# Designing a nanobody against nitrous oxide reductase from Chitinophagaceae

The target is nitrous oxide reductase from Chitinophagaceae; the sequence used may be one domain of it. The binder is a nanobody, and both chains are numbered sequentially from their first residue, not by an antibody scheme.

Target sequence: MRYIALLIAAIYLMGCKSEFEPITYGKDPCEHCKMTIVDKRFACELLTEKGKPYKFDDLGCLLQWLKQNSNAGKNARLFIANYAAPDDKFLDAYQAKYIHSETLHTPMNGNYAAFESNAAAQDVAAQLQSNILTWNDLK

Starting design: EVQLVESGGGQVETGGSLRLSCQASGSTDSILLMAWFRQRPGKEREFVATILSRSSETTYGSSVKGRFTISRDNAKSTVYLQMNSLKPEDTAVYYCYARGPRGDSWGQGTQVTVSS

Computed backbone of the complex, before any changes:
Amino acid sequence: MRYIALLIAAIYLMGCKSEFEPITYGKDPCEHCKMTIVDKRFACELLTEKGKPYKFDDLGCLLQWLKQNSNAGKNARLFIANYAAPDDKFLDAYQAKYIHSETLHTPMNGNYAAFESNAAAQDVAAQLQSNILTWNDLK
Amino acid sequence: EVQLVESGGGQVETGGSLRLSCQASGSTDSILLMAWFRQRPGKEREFVATILSRSSETTYGSSVKGRFTISRDNAKSTVYLQMNSLKPEDTAVYYCYARGPRGDSWGQGTQVTVSS
Repeated sequence: MRYIALLIAAIYLMGCKSEFEPITYGKDPCEHCKMTIVDKRFACELLTEKGKPYKFDDLGCLLQWLKQNSNAGKNARLFIANYAAPDDKFLDAYQAKYIHSETLHTPMNGNYAAFESNAAAQDVAAQLQSNILTWNDLK
Repeated sequence: EVQLVESGGGQVETGGSLRLSCQASGSTDSILLMAWFRQRPGKEREFVATILSRSSETTYGSSVKGRFTISRDNAKSTVYLQMNSLKPEDTAVYYCYARGPRGDSWGQGTQVTVSS
């Protein structure tokens, strides 16, 4: 009985990888700019291949951090807030659609917003007179 | 500047329905999306539903999908939240929300209480 409980606990700990570490708004700092993350509309998170989380207040900060930390970004999982539903689950940044507009006034002036679908992005892009971008367009 | 006024809250039995309304006024032409949020007792404010201003595309939180429907009238100054199959855990203050390029606006909230 005790050996089974210890084995289950060990397996649980060894097999438990962080999929996404929730951001504590008002407390967690951006890894790049060091400012406290307060705006839920534009937050992002990078999980390294080994599962270490890095949090950002702005996609611009994430992109600059990746340029400076290319090894940590290799095979990383990237998550970004859904502009249309900021308190919902974060989007897979590789699959998301993006707009870039100065009118968004993001915390560090990266001025990107992410959307789950092309249709959602088209709606806001039309209103902001902006183009729809993919992850590969952000390089 | 946008002002938001919610109505339609109240008390209802488990399994019942309510329809919330939110009237927007002011600079409504600049609204990019409108949404409903709620704050359950002892919890953080959470996302319920969004509707985009031009396409009327909708998104729902997982706990309400299939039971709640967000919609708007033809004038697009009023949004509704039709809440069906209500459960005690849907008891919350419901807030109307509008997002524009220069910032967000919140209503004052309307109480929904679902009794068992």

The structures described here are computed models, and whether each substitution helped, hurt or made no difference was likewise judged by computation, not measured.

## Trial 1: L32Q and D104N

The starting design served as the first reference. L32, in CDR1, lay against the target's Y83, Q127 and L128, covering a loop residue and the end of a helix. D104, in CDR3, formed a salt bridge with the target's R41. The trial replaced the leucine with glutamine and the aspartate with asparagine, which is similar in size but uncharged.

The double variant was predicted to bind far more weakly, so the starting design remained the reference. The model gave no reliable placement for either new side chain. A plausible reading is that a polar group suited the L32 site poorly and that R41 lost its charged partner, but the two effects cannot be separated here.

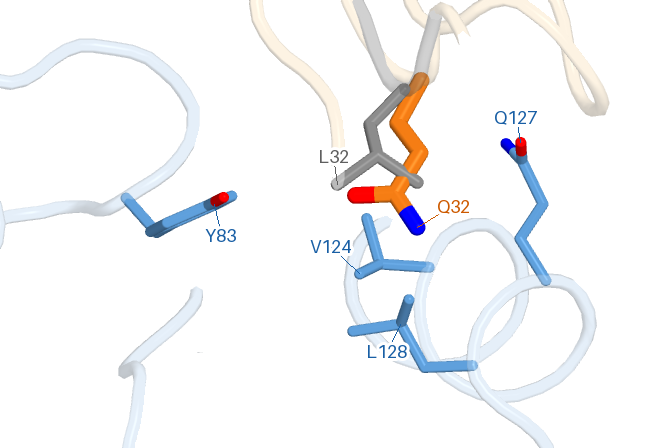
Close-up of L32Q laid onto the earlier design's pose, with the old side chain in gray, the new one in orange and target residues Y83, V124, Q127 and L128 in blue. The close-ups each come from a single predicted structure, whose polar contacts are dashed; some don't hold up in repeat predictions, and the text doesn't count them.

## Trial 2: S56G and E57I

Both substitutions fell in CDR2. S56 only grazed the target's D123. E57 reached the helix beside it, hydrogen bonding to S117 and to the backbone of A120 while resting against A119. Isoleucine at 57 would give up the charge and both hydrogen bonds; glycine at 56 would remove a small side chain.

This pair outperformed the reference in silico and became the new reference. I57 kept its contact with A119, and G56 still only grazed D123. The likely reason is that a nonpolar side chain suits an alanine surface better than a charged one, even at the cost of hydrogen bonds. The share due to S56G is unknown.

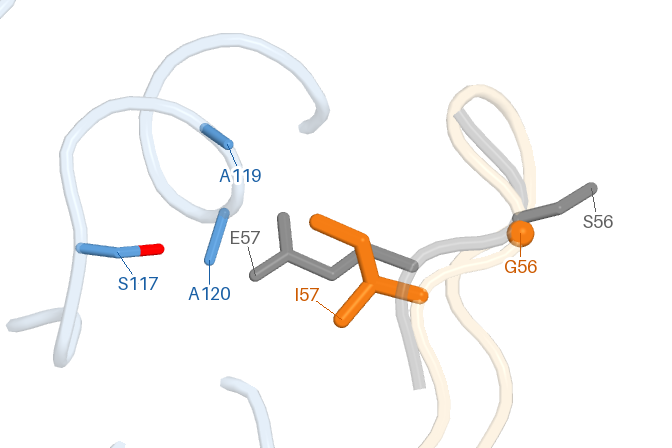
Close-up of E57I and S56G, with target residues S117, A119 and A120.

## Trial 3: R99M

R99, in CDR3, lay against the target's R41 and Y83, and its side chain hydrogen bonded to the backbone of Y83. It also placed one positive charge close to another, that of R41. Methionine is long and flexible like arginine, but has no charge.

R99M underperformed by a wide margin in silico, and the reference was kept. No trustworthy position emerged for M99, so the contacts cannot explain the drop. The hydrogen bond to Y83 and the unfavorable charge pairing would both have gone, and their balance stays open.

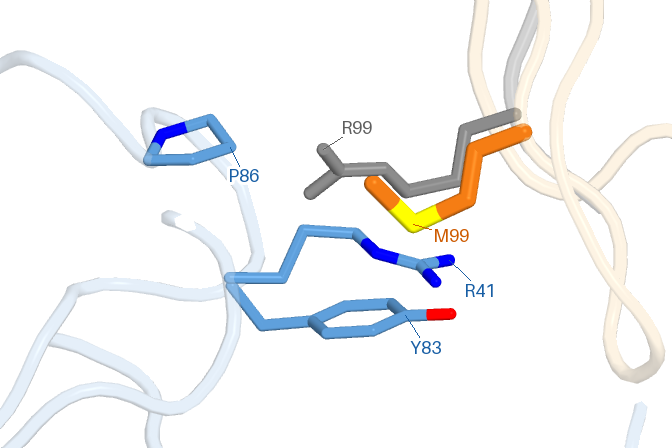
Close-up of R99M, with target residues R41, Y83 and P86.

## Trial 4: T50K

T50 sits in CDR2, facing the target loop that runs through A84, A85 and P86. In the reference it made only marginal contact with those three residues. Lysine is much longer and carries a positive charge.

The lysine variant was predicted to bind far more weakly and was dropped. K50 did hydrogen bond to the backbone of A84, and a few contacts appeared elsewhere, including F37 against D87 and Y97 against P86. Against that, I57 lost A119, T59 lost A85 and P101 lost L128. The inference is that a bulky side chain at this small site disturbed its neighbors, costing more than one hydrogen bond returned.

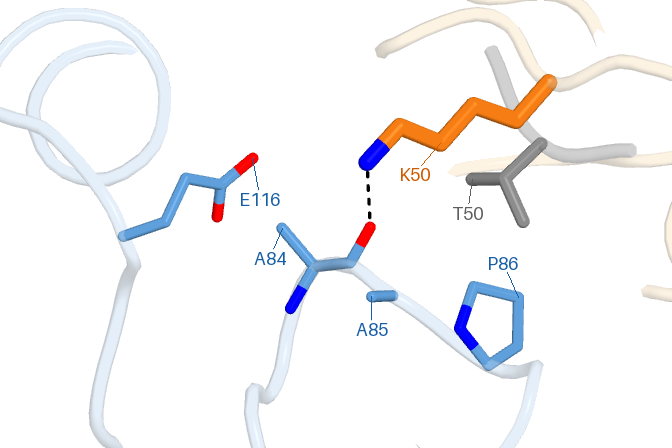
Close-up of T50K, with target residues A84, A85, P86 and E116.

## Trial 5: G103A

G103, in CDR3, came just within reach of the target's R41. Alanine adds a single methyl group there and makes the backbone somewhat less flexible.

The computed ranking hardly moved, and the reference stayed in place. A103 made no lasting contact with the target. The methyl group was probably too small to gain anything from R41.

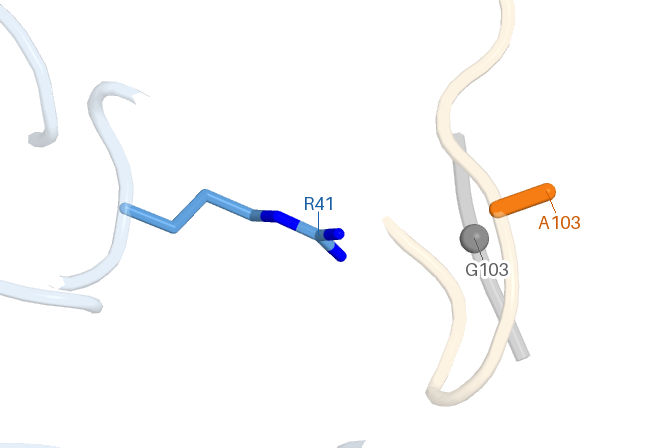
Close-up of G103A, with target residue R41.

## Trial 6: R99V and D104E

This trial returned to R99, still touching R41 and Y83 and hydrogen bonded to the backbone of Y83, and replaced it with the shorter, uncharged valine. At the same time D104, the salt-bridge partner of R41, became glutamate, which has the same charge on a longer side chain.

The pair was predicted to bind more weakly than the reference, which was retained. E104 preserved the salt bridge, while V99 only brushed R41 and Y83, and P101 lost its contact with L128. Keeping the charge pair was evidently not enough in the model. The longer acid may have fitted less well, but the trial does not show which substitution did the harm.

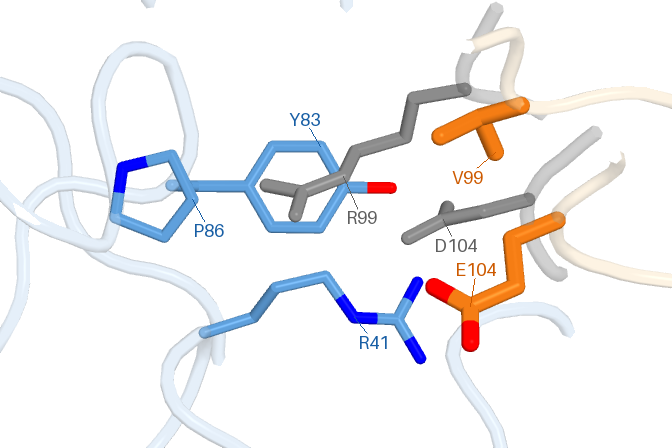
Close-up of R99V and D104E, with target residues R41, Y83 and P86.

## Trial 7: T59Y and R99V

R99V was tried again, now with D104 left alone and T59 changed to tyrosine. T59, at the end of CDR2, rested on the target's A85. R99 had the same contacts with R41 and Y83 as before.

In silico, this combination outperformed the reference and replaced it. Y59 covered both A84 and A85, I57 added a contact with A120, and V99 only skimmed Y83. Taking a positive charge away from R41 may have helped, although R99M shows that losing the charge is not sufficient by itself. The gain belongs to the pair.

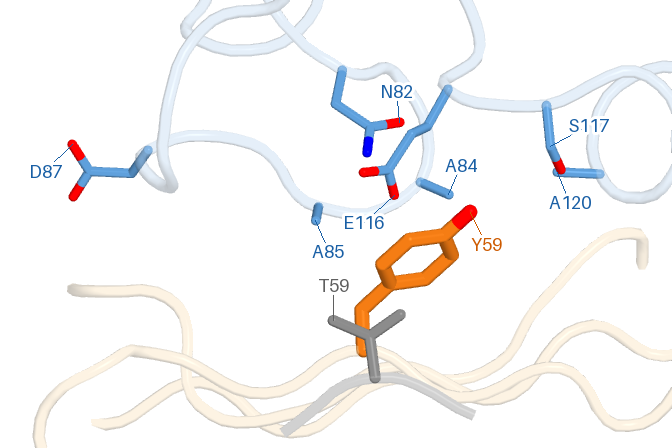
Close-up of T59Y, with target residues N82, A84, A85, D87, E116, S117 and A120.

## Trial 8: L33R and R54G

L33, in CDR1, lay against the ring of the target's Y83. R54, in CDR2, made a backbone hydrogen bond to D123 and contacted D123, A126 and Q127 along the helix. The substitutions put a charged side chain at 33 and removed the side chain at 54.

The prediction was far weaker binding, and the reference did not change. Neither new residue had a dependable pose. Glycine cannot replace the side-chain contacts of R54, and a charge probably suited the L33 site poorly; either could account for the loss.

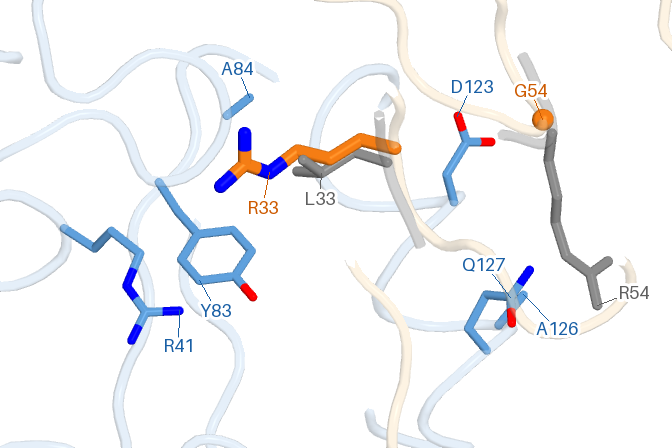
Close-up of R54G and L33R, with target residues R41, Y83, A84, D123, A126 and Q127.

## Trial 9: L52R and R54Q

L52, in CDR2, sat on the target's A120 and D123. Its neighbor R54 held the same helix contacts as in the previous trial. Here the leucine became arginine, and the arginine became glutamine, which is shorter and uncharged.

This variant fell far below the reference in silico and was discarded. The model could not place either side chain with confidence. A likely cost was a large charged group where a compact nonpolar one had covered A120, with the loss of positive charge beside D123 as a second candidate.

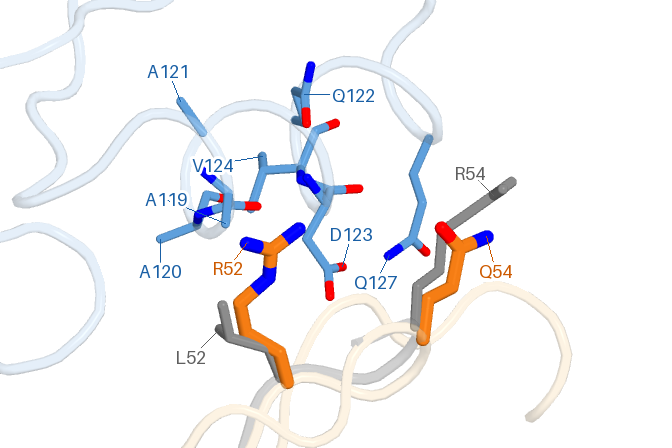
Close-up of L52R and R54Q laid onto the earlier design's pose, with target residues A119, A120, A121, Q122, D123, V124 and Q127.

## Trial 10: Y59L

Y59, which had entered the reference in trial 7, covered the target's A84 and A85. Leucine is also nonpolar, but smaller and not aromatic.

Predicted binding was about the same, so Y59 stayed. L59 touched the same two alanines, while contacts were lost elsewhere: L32 with V124, I57 with A120 and P101 with L128. Small alanine side chains probably do not need an aromatic partner.

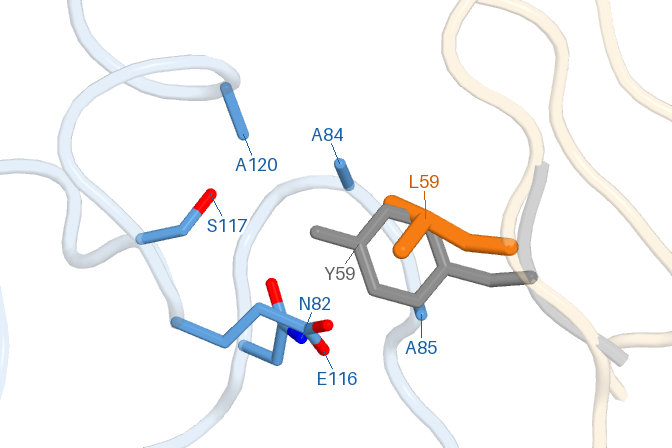
Close-up of Y59L, with target residues N82, A84, A85, E116, S117 and A120.

## Trial 11: L33Y

L33 still lay against the target's Y83 and nothing else. Tyrosine would add an aromatic ring and a hydroxyl group at this CDR1 position.

L33Y was predicted to bind more tightly, and it became the reference. The side chain of Y33 hydrogen bonded to the backbone of Y83 and spread across Y83, A84 and P86. L32 also regained Y83, and Y59 reached E116. The probable reason is that one side chain now offered both a broad nonpolar face and a polar group.

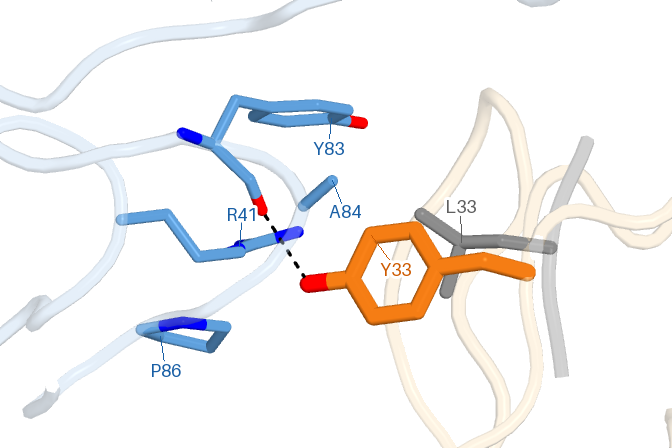
Close-up of L33Y, with target residues R41, Y83, A84 and P86.

## Trial 12: L52I

L52 continued to cover A120 and D123 on the target helix. Isoleucine has the same number of carbons, but branches closer to the backbone.

The change was predicted to weaken binding, and L52 was kept. I52 shifted to A84 and A120, leaving D123. S55 lost its side-chain hydrogen bond and its packing with D123, and F47 lost D87, while Y59 gained a hydrogen bond to E116. Shape is the likely issue, since polarity barely changed.

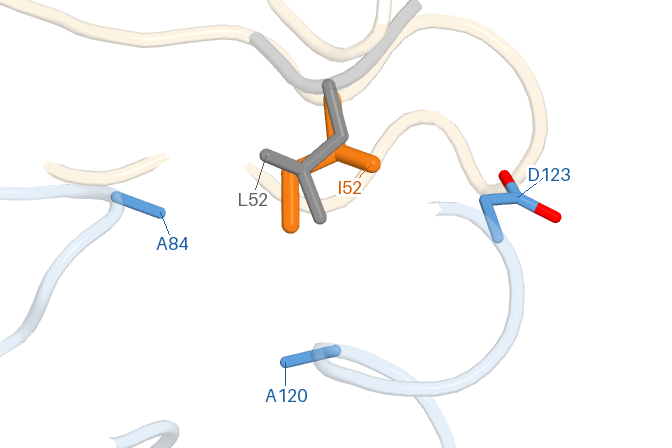
Close-up of L52I, with target residues A84, A120 and D123.

## Trial 13: Y33F and R54S

Y33 hydrogen bonded to the backbone of Y83 and touched Y83, A84 and P86. R54 made its backbone hydrogen bond to D123 and lay along D123 and Q127. Phenylalanine would keep the ring but not the hydroxyl; serine would shorten residue 54 and remove its charge.

The double variant underperformed in silico, leaving the reference as it was. F33 touched only Y83. S54 kept the backbone hydrogen bond but lost the side-chain contacts, and L32 and S55 also lost contacts. The missing hydroxyl and the missing arginine side chain are both plausible causes.

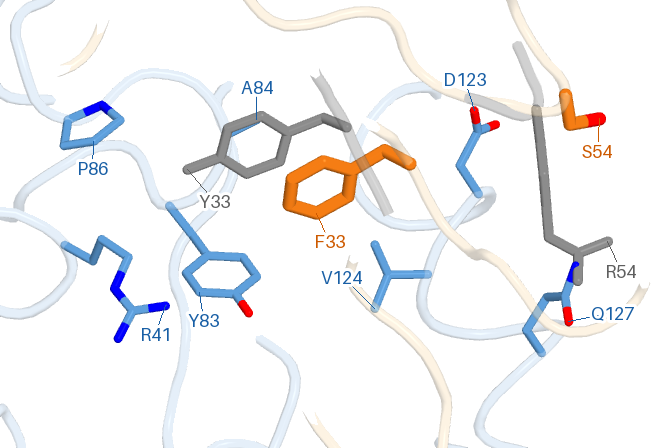
Close-up of Y33F and R54S, with target residues R41, Y83, A84, P86, D123, V124 and Q127.

## Trial 14: R54P and S55R

Two neighbors in CDR2 changed together. R54 had the contacts just described. S55 was bound to D123 through hydrogen bonds from both its backbone and its side chain. The substitutions put rigid proline at 54 and moved the arginine one position along.

Predicted binding dropped sharply, and the reference was retained. R55 formed a salt bridge with D123 and a hydrogen bond to Q122, yet P54 lost its backbone hydrogen bond and its contact with Q127. The new charge pairing did not compensate, perhaps because proline altered the loop.

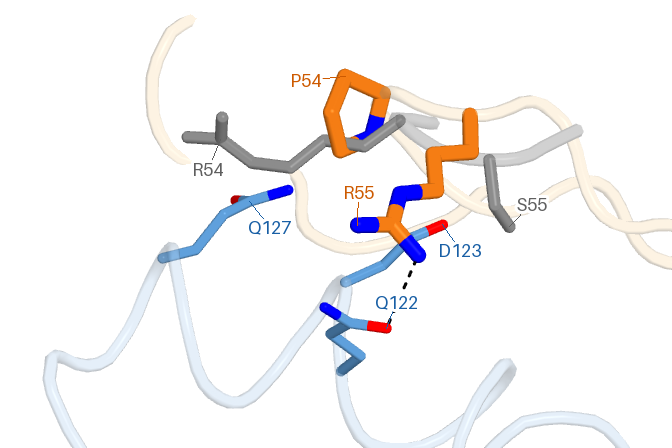
Close-up of S55R and R54P, with target residues Q122, D123 and Q127.

## Trial 15: Y59T

Y59 now touched E116 as well as A84 and A85. The substitution restored the threonine of the starting design.

The two versions were computed to be about equal, so the reference kept Y59. T59 touched only A85, and I57 lost A120. The extra contacts of the tyrosine apparently added little, as the leucine result had also suggested.

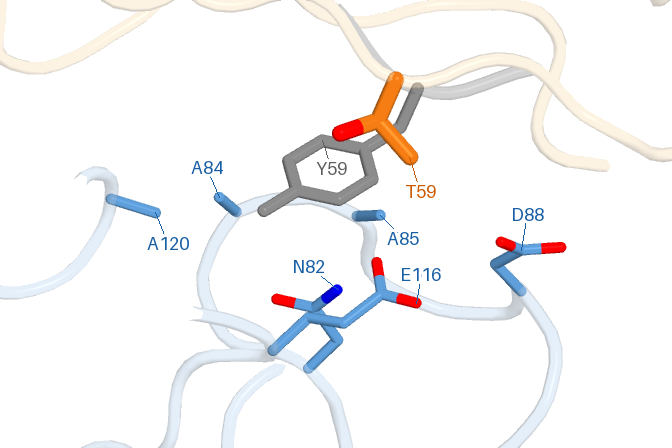
Close-up of Y59T, with target residues N82, A84, A85, D88, E116 and A120.

## Trial 16: Y59T and G103T

The same Y59T was combined with a change at G103, which had no lasting contact with the target in the reference. Threonine is larger than the alanine tried there earlier and carries a hydroxyl group.

The pair was predicted to bind more tightly than the reference and took its place, returning position 59 to threonine. T103 itself only grazed R41, but V99 and D104 now both packed against R41. Because Y59T alone had made no clear difference, the gain probably depended on G103T, though it may have needed both. The modest contacts of T103 do not fully explain it.

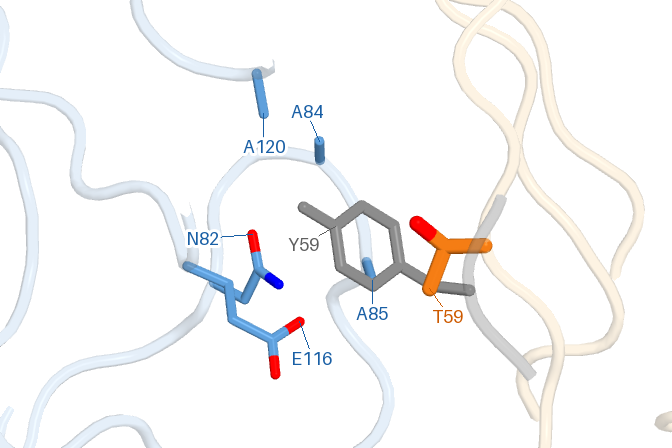
Close-up of Y59T, with target residues N82, A84, A85, E116 and A120.

## Trial 17: P101N

P101, in CDR3, rested on the target's T103 and L128 and shared a backbone-to-backbone hydrogen bond with H105. Asparagine is polar and lacks the rigid ring.

P101N was predicted to bind more weakly, and the proline stayed. N101 came near T103, L104, H105 and L128 without holding firmly to any of them, and the hydrogen bond to H105 was gone. A polar side chain was probably a poor match for L128.

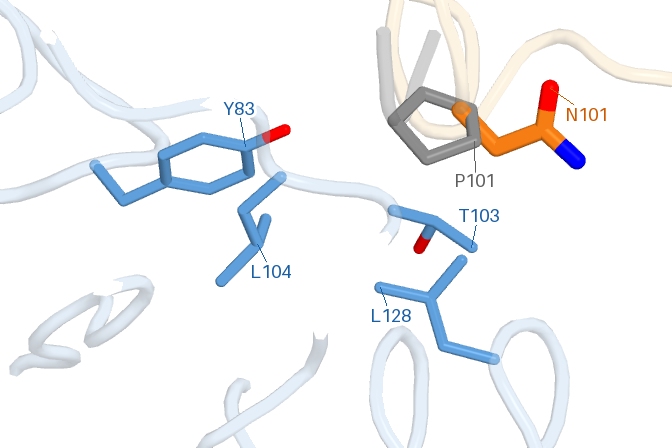
Close-up of P101N, with target residues Y83, T103, L104 and L128.

## Trial 18: L52N and S53N

L52 still covered A120 and D123, while S53 only skimmed D123 and Q127. Both became asparagine, placing two polar side chains next to each other in CDR2.

In silico, the variant was far worse than the reference, which stood. Neither asparagine was placed reliably. Losing the nonpolar cover over A120 is the likelier cause, although S53N was never tested alone.

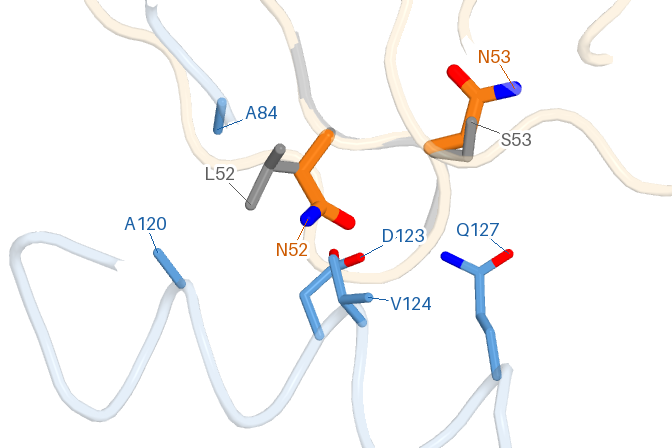
Close-up of L52N and S53N laid onto the earlier design's pose, with target residues A84, A120, D123, V124 and Q127.

## The final design

The best design overall was the one from trial 16. It differs from the start by L33Y, S56G, E57I, R99V and G103T, and is predicted to bind far more tightly.

Final design: EVQLVESGGGQVETGGSLRLSCQASGSTDSILYMAWFRQRPGKEREFVATILSRSGITTYGSSVKGRFTISRDNAKSTVYLQMNSLKPEDTAVYYCYAVGPRTDSWGQGTQVTVSS

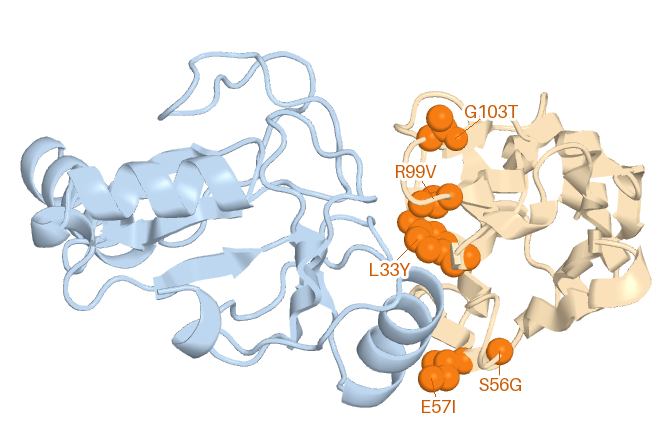
The whole final complex, with the target in pale blue, the binder in pale orange and the side chains that differ from the start as orange spheres.

## What this target wants from a binder

The predictions favor a largely nonpolar surface with a few well-placed polar contacts. At 33, facing Y83, A84 and P86, they favor tyrosine: it beat leucine by itself, while phenylalanine and arginine lost in pairs. At 52, leucine is preferred over A120 and D123; even isoleucine was worse. Proline at 101 suits T103, H105 and L128. Isoleucine at 57 fits beside A119, though its gain came together with S56G.

Charge matters at two places. Keeping D104 opposite R41 looks wise, since both replacements lost, but each was tested alongside another change. R54 is similar: glycine, glutamine, serine and proline all lost beside D123 and Q127, always in pairs. At 99, near R41, valine was part of one better pair and one worse one, while methionine alone was much worse.

Some positions are more forgiving. Threonine, tyrosine and leucine at 59 came out about level over A84 and A85. At 103, alanine changed little, and threonine appeared in a better pair.

The predictions advise against a long charged side chain at 50, and against polar or charged replacements at 52. They also caution against counting contacts: K50 and R55 each gained a polar bond to the target, in designs predicted to bind far more weakly.